# Shaping an antibody against a Clostridioides difficile SH3 domain-containing protein

The surface this antibody covers is a patch of strands and loops, dotted with charged side chains, together with a C-terminal tail of tyrosine, leucine, glycine and leucine. It belongs to an SH3 domain-containing protein from Clostridioides difficile, and the sequence shown may be a single domain of that protein.

Target: MEKKNYIGNIRTNGLSLELRNDRTLESKIITTIPDGFKVEVCYNVGKWARVNIDKNEKRYSGYVYNQYIEEYLGL

Starting antibody Fv: VH: QVQLQESGPGLVKPSETLSLTCAVSGYSVSGGLNWGWIRQPPGKGLEWIGSINSSGRTKYNPSLKSRVTISVDTSKNQFSLKLSSVTAADTAVYYCAGRSDVSLKTQNWGQGTLVTVSS VL: QSVLTQPPSVSAAPGQKVTISCSGSSSKLEVEYMSWYQQLPGTAPKLLIYDNSKRASGIPDRFSGSKSGTSATLGITGLQTGDEADYYCGTYDIDLGDVFGGGTKLEIK

The predicted pose of the binder on its target:
Amino acid sequence: MEKKNYIGNIRTNGLSLELRNDRTLESKIITTIPDGFKVEVCYNVGKWARVNIDKNEKRYSGYVYNQYIEEYLGL
Amino acid sequence: QVQLQESGPGLVKPSETLSLTCAVSGYSVSGGLNWGWIRQPPGKGLEWIGSINSSGRTKYNPSLKSRVTISVDTSKNQFSLKLSSVTAADTAVYYCAGRSDVSLKTQNWGQGTLVTVSS
Amino acid sequence: QSVLTQPPSVSAAPGQKVTISCSGSSSKLEVEYMSWYQQLPGTAPKLLIYDNSKRASGIPDRFSGSKSGTSATLGITGLQTGDEADYYCGTYDIDLGDVFGGGTKLEIK
Repeated sequence: MEKKNYIGNIRTNGLSLELRNDRTLESKIITTIPDGFKVEVCYNVGKWARVNIDKNEKRYSGYVYNQYIEEYLGL
Repeated sequence: QVQLQESGPGLVKPSETLSLTCAVSGYSVSGGLNWGWIRQPPGKGLEWIGSINSSGRTKYNPSLKSRVTISVDTSKNQFSLKLSSVTAADTAVYYCAGRSDVSLKTQNWGQGTLVTVSS
Repeated sequence: QSVLTQPPSVSAAPGQKVTISCSGSSSKLEVEYMSWYQQLPGTAPKLLIYDNSKRASGIPDRFSGSKSGTSATLGITGLQTGDEADYYCGTYDIDLGDVFGGGTKLEIK
């Protein structure tokens, strides 16, 4: 009820990150997320984060490793 | 009805520490996304100073980083700015601002307070 | 490093439309999200647009935003005398934090 998603940015040192449909490296790649890209983090399970992104005016949801997410600390 | 209000001395002597407080009403400071400080020298543009999140992590403008401390006081529902070793270049209107919503569609600002650095 | 450039001023007549540009040289801007702020005389900035094109809460649809590559545009239609203000673009850079453009003064003539 007061539990809220949070905002983060991908930090991969210039590489794109794969957004996956399940919590495994064998699952389908939905799209890629550029370094620096903003993500909305819904929850974490182990080393995986469930995220939402808006890319090319489309909204995607899926999983990435949470080690690549830096917390958003802007306005 | 989230409201933010800056308070603190309007005049600070060179080399001293500028200290401001932002009182948050209508929402818990611990429940917000990010709280931050922005300044605007008279007649000039906006400059982000830094922000703090709900977990206590901070990020500061690299040009100011060595002189800036932002902190939260949950018992008073406030967050604060300290800027050390001030000079006349630090004269500005100082705003506090924050967000309570991860969608980013809402952002609340204080009215601003002028701080003059003068001997 | 992101440096956001805006024209110093623009002008238009009441009832007309105007666009305000914001551009930078860093390729990081291709993936960063642009925000737009209105600052009426003597007041704090107010968020108009976030995430390139989304209107903030309570902002009428005559304010619009777009972004292509490293350039962004704020559009204002149906100009009113109350729109006379300074307008700033801004973005969040993961290394620099929030970065603002220099501001554009809108004059209604």

Every structure and binding outcome here is computed, and none is measured. Numbering runs sequentially along each chain, and antibody residues are marked heavy or light.

At the start, the target's tail lies between the two chains, with its Leu75 against the framework residues heavy Ile38, heavy Trp48 and light Phe100. Salt bridges reach target Arg11, Lys38, Asp54, Glu70 and Glu71. Each mutant is made from, and compared with, the best design so far, called the working design.

## Heavy S51M/S100P/V102Y

Q: Could you tell me whether heavy S51M/S100P/V102Y improves the predicted affinity for the target?

A: Yes, predicted affinity improves, and this mutant becomes the working design. In CDR-H2, heavy Met51 trades serine's hydrogen bond to the target Leu73 backbone for packing along Leu73, Gly74 and Leu75, a nonpolar stretch that suits methionine. In CDR-H3, heavy Tyr102 keeps valine's contacts with target Asn5 and Tyr6, leaves Ile7 and hydrogen-bonds to Glu71. Heavy position 100 has no lasting contact before or after. No single substitution can take the credit.

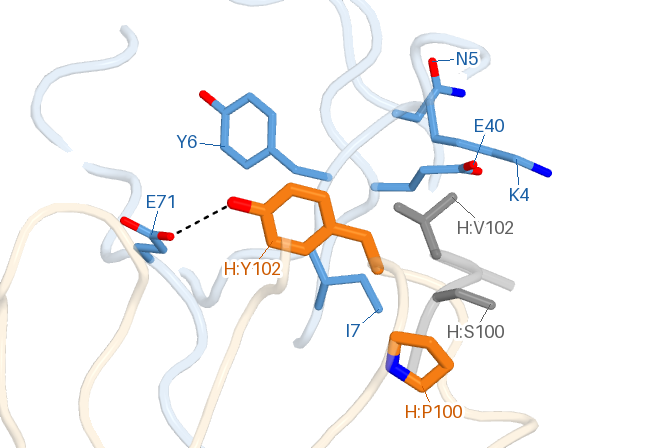
Heavy V102Y and S100P near target Asn5, Tyr6, Ile7 and Glu71, with old side chains gray, new ones orange and target residues blue. Only one of the repeated predictions is pictured each time, with dashes for its possible hydrogen bonds; the description keeps to bonds found in a majority of the models.

## Light Y92G

Q: Is predicted binding increased, decreased or unchanged by light Y92G?

A: Decreased, so the mutant is set aside. Light Tyr92 in CDR-L3 lies against target Asn9, Tyr72, Leu73 and Gly74 and hydrogen-bonds to the Leu73 backbone. Glycine only grazes target Tyr72, probably leaving the tail poorly supported.

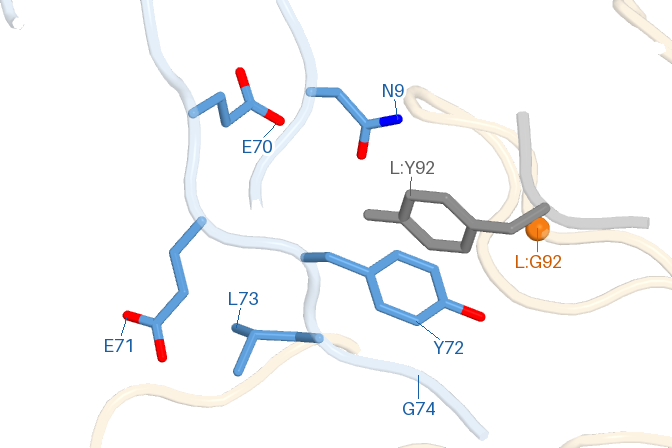
Light Y92G with target Asn9, Tyr72, Leu73 and Gly74.

## Heavy T58F

Q: If heavy T58F were made, would predicted binding suffer?

A: No, it would hold steady. Threonine and phenylalanine alike only brush target Leu73 from this CDR-H2 position, so the ring seems to find little to cover. The working design stays as it is.

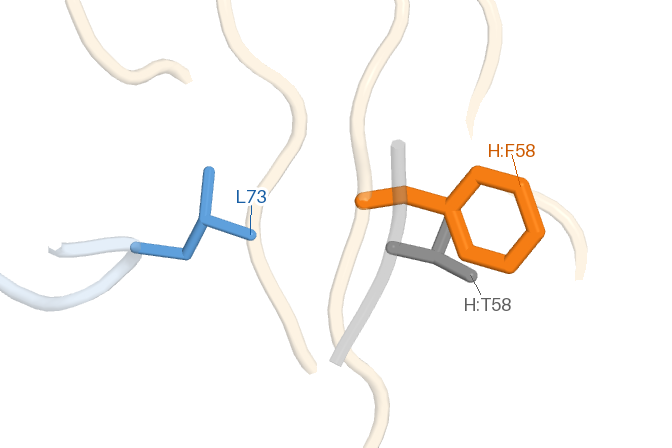
Heavy T58F with target Leu73.

## Heavy N53T

Q: If heavy N53T were adopted, would it be worth keeping?

A: Not especially; predicted binding barely changes, and asparagine stays. Heavy Thr53 in CDR-H2 still rests on target Leu73 but lacks the hydrogen bond to Glu71, which suggests that this bond is dispensable.

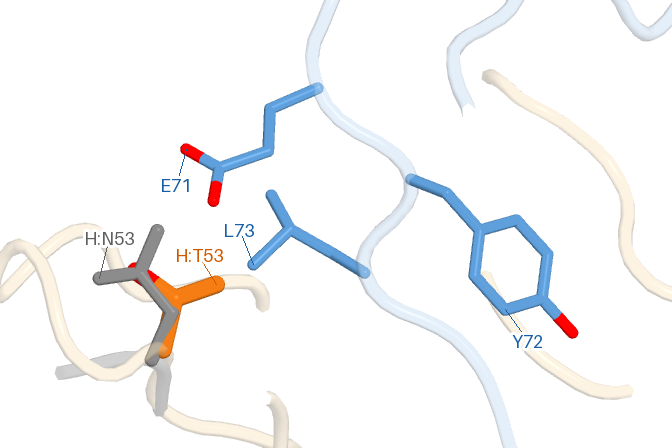
Heavy N53T with target Glu71, Tyr72 and Leu73.

## Heavy Y27L and light K54Y/I94T

Q: Do heavy Y27L and light K54Y/I94T improve the predicted affinity?

A: No, predicted affinity drops sharply, and the mutant is discarded. Heavy position 27 and light position 54 make no stable target contact before or after. In CDR-L3, light Ile94 fits against target Asn9, Arg11 and Gly36. Threonine keeps the Asn9 contact and the hydrogen bond from its own backbone to Arg11, but loses the other packing. A smaller, more polar side chain here may explain the drop, though the other substitutions could act indirectly.

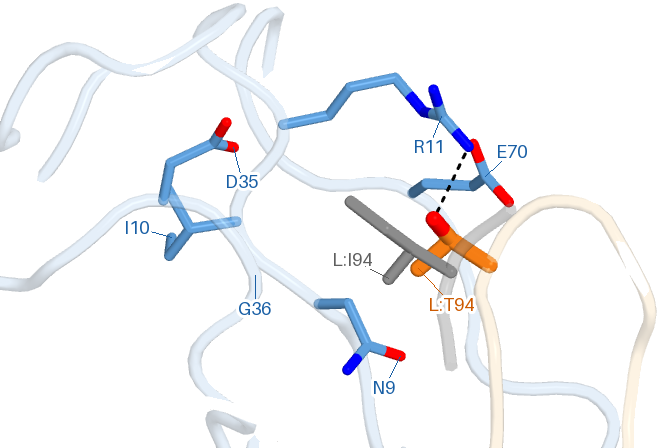
Light I94T with target Asn9, Arg11 and Gly36.

## Heavy Y102H

Q: How would you classify predicted binding after heavy Y102H: increased, decreased or unchanged?

A: Unchanged, and tyrosine stays. Heavy His102 still covers target Asn5 and Tyr6, and it hydrogen-bonds to the Asn5 backbone instead of Glu71. Either polar ring appears to serve.

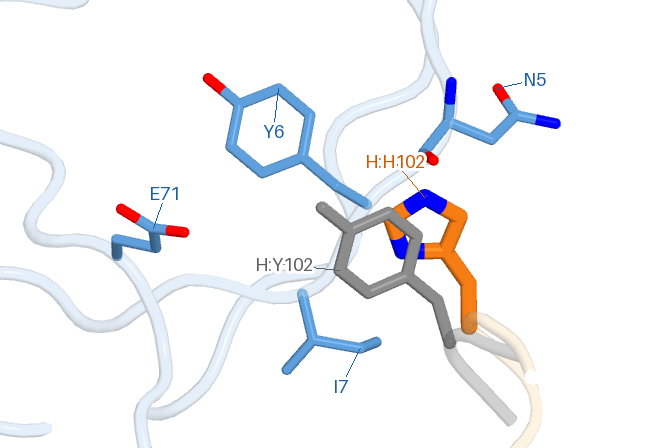
Heavy Y102H with target Asn5, Tyr6, Ile7 and Glu71.

## Heavy I52M

Q: Would predicted binding suffer with heavy I52M?

A: No, it would stay about level. This CDR-H2 residue hardly reaches target Leu73 in either form, so one nonpolar side chain seems as good as the other. The substitution is not kept.

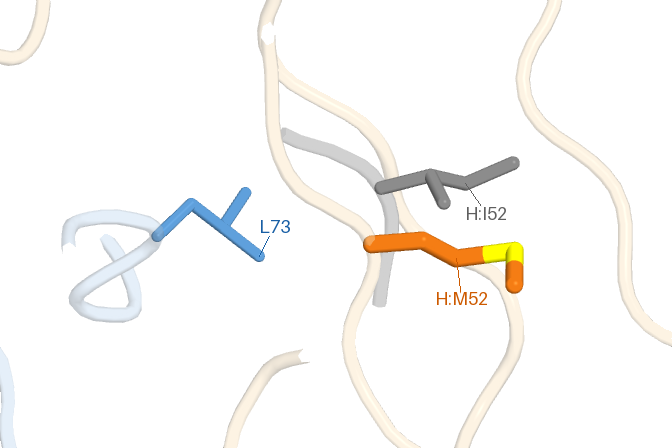
Heavy I52M with target Leu73.

## Heavy Y102W and light K28D/I94P/D95I

Q: Would heavy Y102W and light K28D/I94P/D95I be worth keeping?

A: No, predicted binding declines with them. The antibody shifts on the target, and heavy Trp102 meets target Ile7 and Glu40 in place of Asn5, Tyr6 and Glu71. Light Pro94 gives up isoleucine's packing and backbone hydrogen bond, touching target Glu70 instead. Light Ile95 cannot form aspartate's salt bridge to target Arg11, and light position 28 remains out of steady contact. Releasing that arginine is a plausible cost, but the effects cannot be separated.

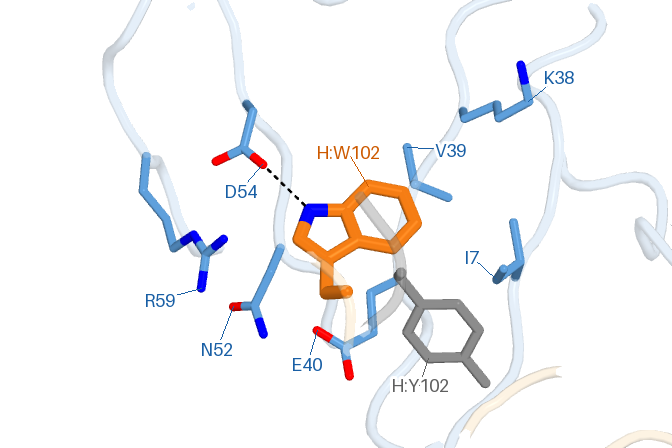
Heavy Y102W, with the old binder laid onto the new pose, near target Ile7, Lys38 and Glu40.

## Heavy R99L

Q: Can you tell me whether heavy R99L improves the predicted affinity?

A: No, predicted affinity is steady, and arginine stays. Both residues press against target Tyr72 and Leu75 from CDR-H3, suggesting that nonpolar bulk matters more here than charge.

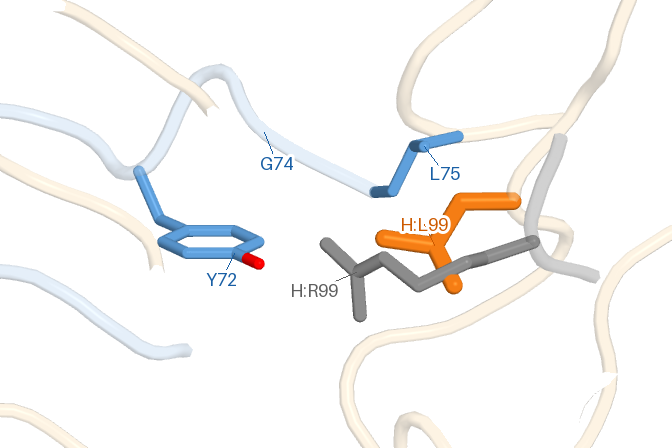
Heavy R99L with target Tyr72, Gly74 and Leu75.

## Heavy N34F

Q: Does heavy N34F leave predicted binding increased, decreased or unchanged?

A: Unchanged, so it is not carried forward. Heavy Asn34 in CDR-H1 touches target Leu73 and hydrogen-bonds to the backbone of Tyr72 and Gly74. Phenylalanine instead leans on target Gly74 and Leu75, while heavy Ile38 and heavy Trp48 lose touch with that leucine. The gains and losses may cancel.

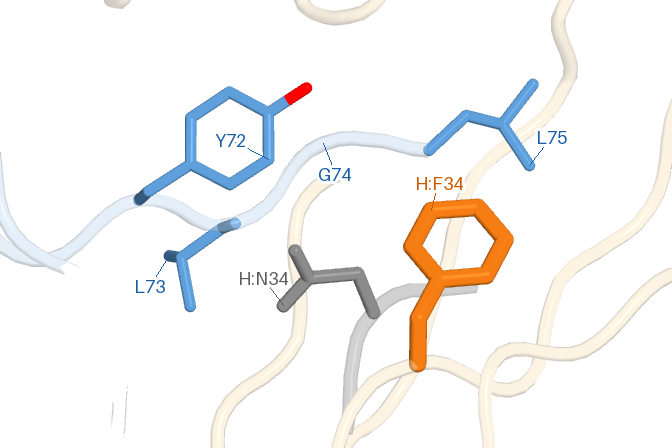
Heavy N34F with target Tyr72, Leu73, Gly74 and Leu75.

## Heavy D101K

Q: If heavy D101K were made, would predicted binding suffer?

A: No, it would actually improve, and this mutant becomes the working design. Heavy Asp101 in CDR-H3 has no lasting target contact, whereas heavy Lys101 forms a backbone-to-backbone hydrogen bond with target Ile7. Heavy Arg99 takes over from heavy Asn34 in bonding to the backbone of target Tyr72 and Gly74, and heavy Trp109 reaches target Leu75. The lysine forms no salt bridge with the target, so the benefit may come from how the loop settles.

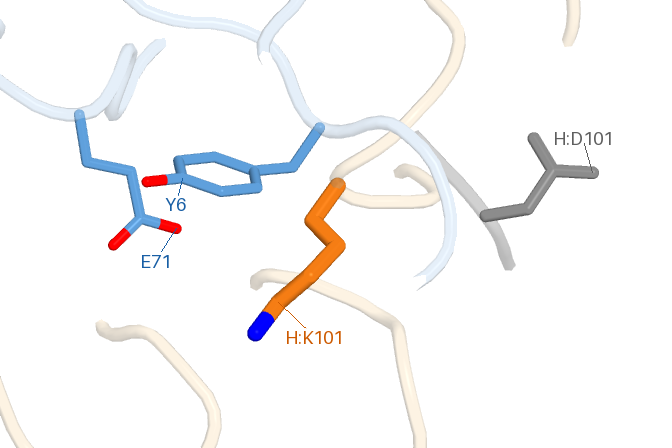
Heavy D101K, with the old binder laid onto the new pose, near target Tyr6 and Glu71.

## Heavy Q107I and light I94P/D98W

Q: If heavy Q107I and light I94P/D98W were adopted, would they be worth keeping?

A: No, predicted binding declines steeply. Light Pro94 loses isoleucine's hold on target Asn9, Arg11 and Gly36. Light Trp98 still contacts target Gly74 and Leu75 but lacks aspartate's hydrogen bond to the Leu75 backbone, while heavy Ile107 touches that leucine as glutamine does. Proline restricts the backbone and has no amide hydrogen to donate, making it a likely but unproven contributor.

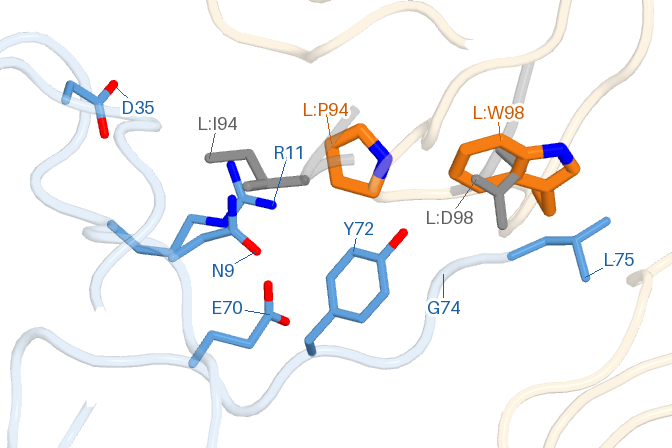
Light I94P/D98W with target Asn9, Arg11, Gly74 and Leu75.

## Light K28R

Q: Does light K28R improve this antibody's predicted affinity?

A: No, predicted affinity is steady, and the working design is unchanged. Light Lys28 in CDR-L1 has no stable target contact, and arginine only skims target Asp35, apparently too lightly to matter.

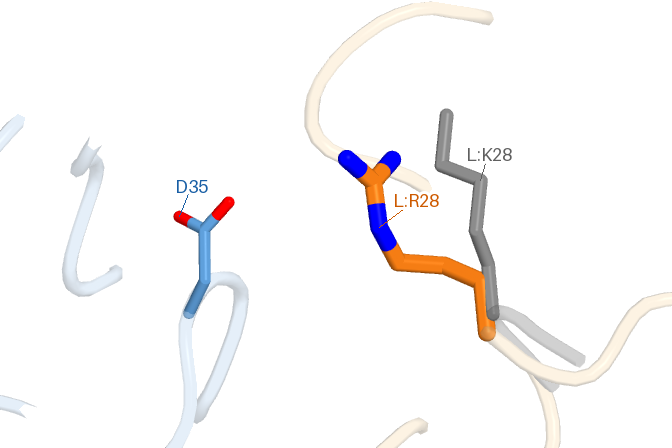
Light K28R with target Asp35.

## Heavy M51S/K101R/Y102W

Q: With heavy M51S/K101R/Y102W, is predicted binding increased, decreased or unchanged?

A: Decreased, and the mutant is dropped. Heavy Ser51 regains its hydrogen bond to the target Leu73 backbone but gives up methionine's packing. Heavy Arg101 lacks the backbone bond to target Ile7, while heavy Trp102 keeps target Asn5 and adds Tyr6. Heavy Gln107 and heavy Trp109 also part from target Leu75. A looser hold on the tail and strand may be responsible, though no substitution is isolated.

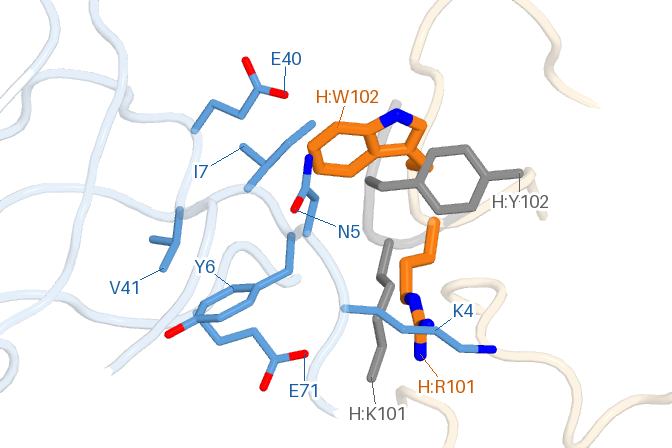
Heavy K101R/Y102W with target Asn5, Tyr6 and Ile7.

## Heavy P100S and light K28R/Y33V/D98S

Q: If heavy P100S and light K28R/Y33V/D98S were made, would predicted binding suffer?

A: No, it would improve, and this mutant becomes the working design. Light Arg28 now forms a salt bridge with target Asp35. Light Val33 stays against target Lys38 but loses tyrosine's hydrogen bond to the Asp54 backbone. Light Ser98 sheds aspartate's packing yet preserves the hydrogen bond to the target Leu75 backbone, and heavy position 100 still makes no lasting contact. The salt bridge may help, but light K28R alone is neutral, so the gain seems to need at least one of the other substitutions.

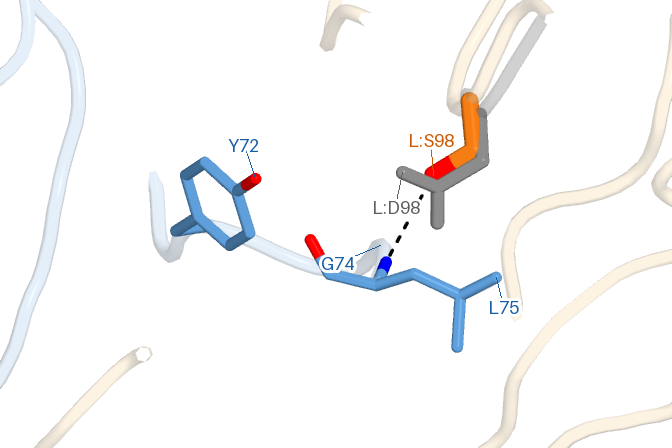
Light D98S with target Tyr72, Gly74 and Leu75.

## The final design

This last working design is the best overall. It carries heavy S51M/D101K/V102Y and light K28R/Y33V/D98S, with heavy position 100 back to serine. Its interface is modelled with confidence, and it is predicted to bind far better than the starting antibody.

Final design: VH: QVQLQESGPGLVKPSETLSLTCAVSGYSVSGGLNWGWIRQPPGKGLEWIGMINSSGRTKYNPSLKSRVTISVDTSKNQFSLKLSSVTAADTAVYYCAGRSKYSLKTQNWGQGTLVTVSS VL: QSVLTQPPSVSAAPGQKVTISCSGSSSRLEVEVMSWYQQLPGTAPKLLIYDNSKRASGIPDRFSGSKSGTSATLGITGLQTGDEADYYCGTYDIDLGSVFGGGTKLEIK

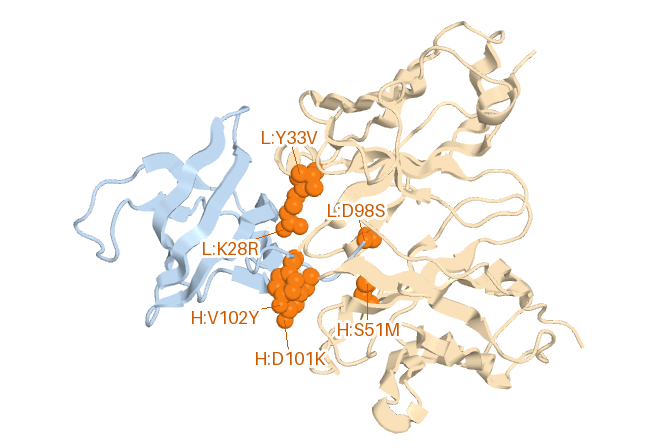
The whole final complex, with the target pale blue, the binder pale orange and side chains that differ from the start as orange spheres.

## What this target wants

The predictions favor a largely nonpolar pocket around the target's tail, from Tyr72 to Leu75, built from light Tyr92, heavy Met51 and the framework. Light Tyr92 has the clearest support, since replacing it with glycine alone weakens predicted binding. Heavy position 99 accepts arginine or leucine, and light position 98 appears to prefer a small polar residue that bonds to the tail's backbone.

Beside the tail, the favored designs keep light Ile94 against target Asn9, Arg11 and Gly36, pair the backbone of heavy Lys101 with target Ile7, and place a polar ring, tyrosine or histidine, at heavy position 102 near target Asn5. The best design also matches charges: light Asp95 with target Arg11, light Asp51 with target Lys38, and light Arg28 with target Asp35.

The predictions argue against threonine or proline at light position 94 and tryptophan at heavy position 102 or light position 98, although each appears only alongside other substitutions. They show little to gain from the nonpolar swaps at heavy positions 52 and 58, which scarcely reach the target.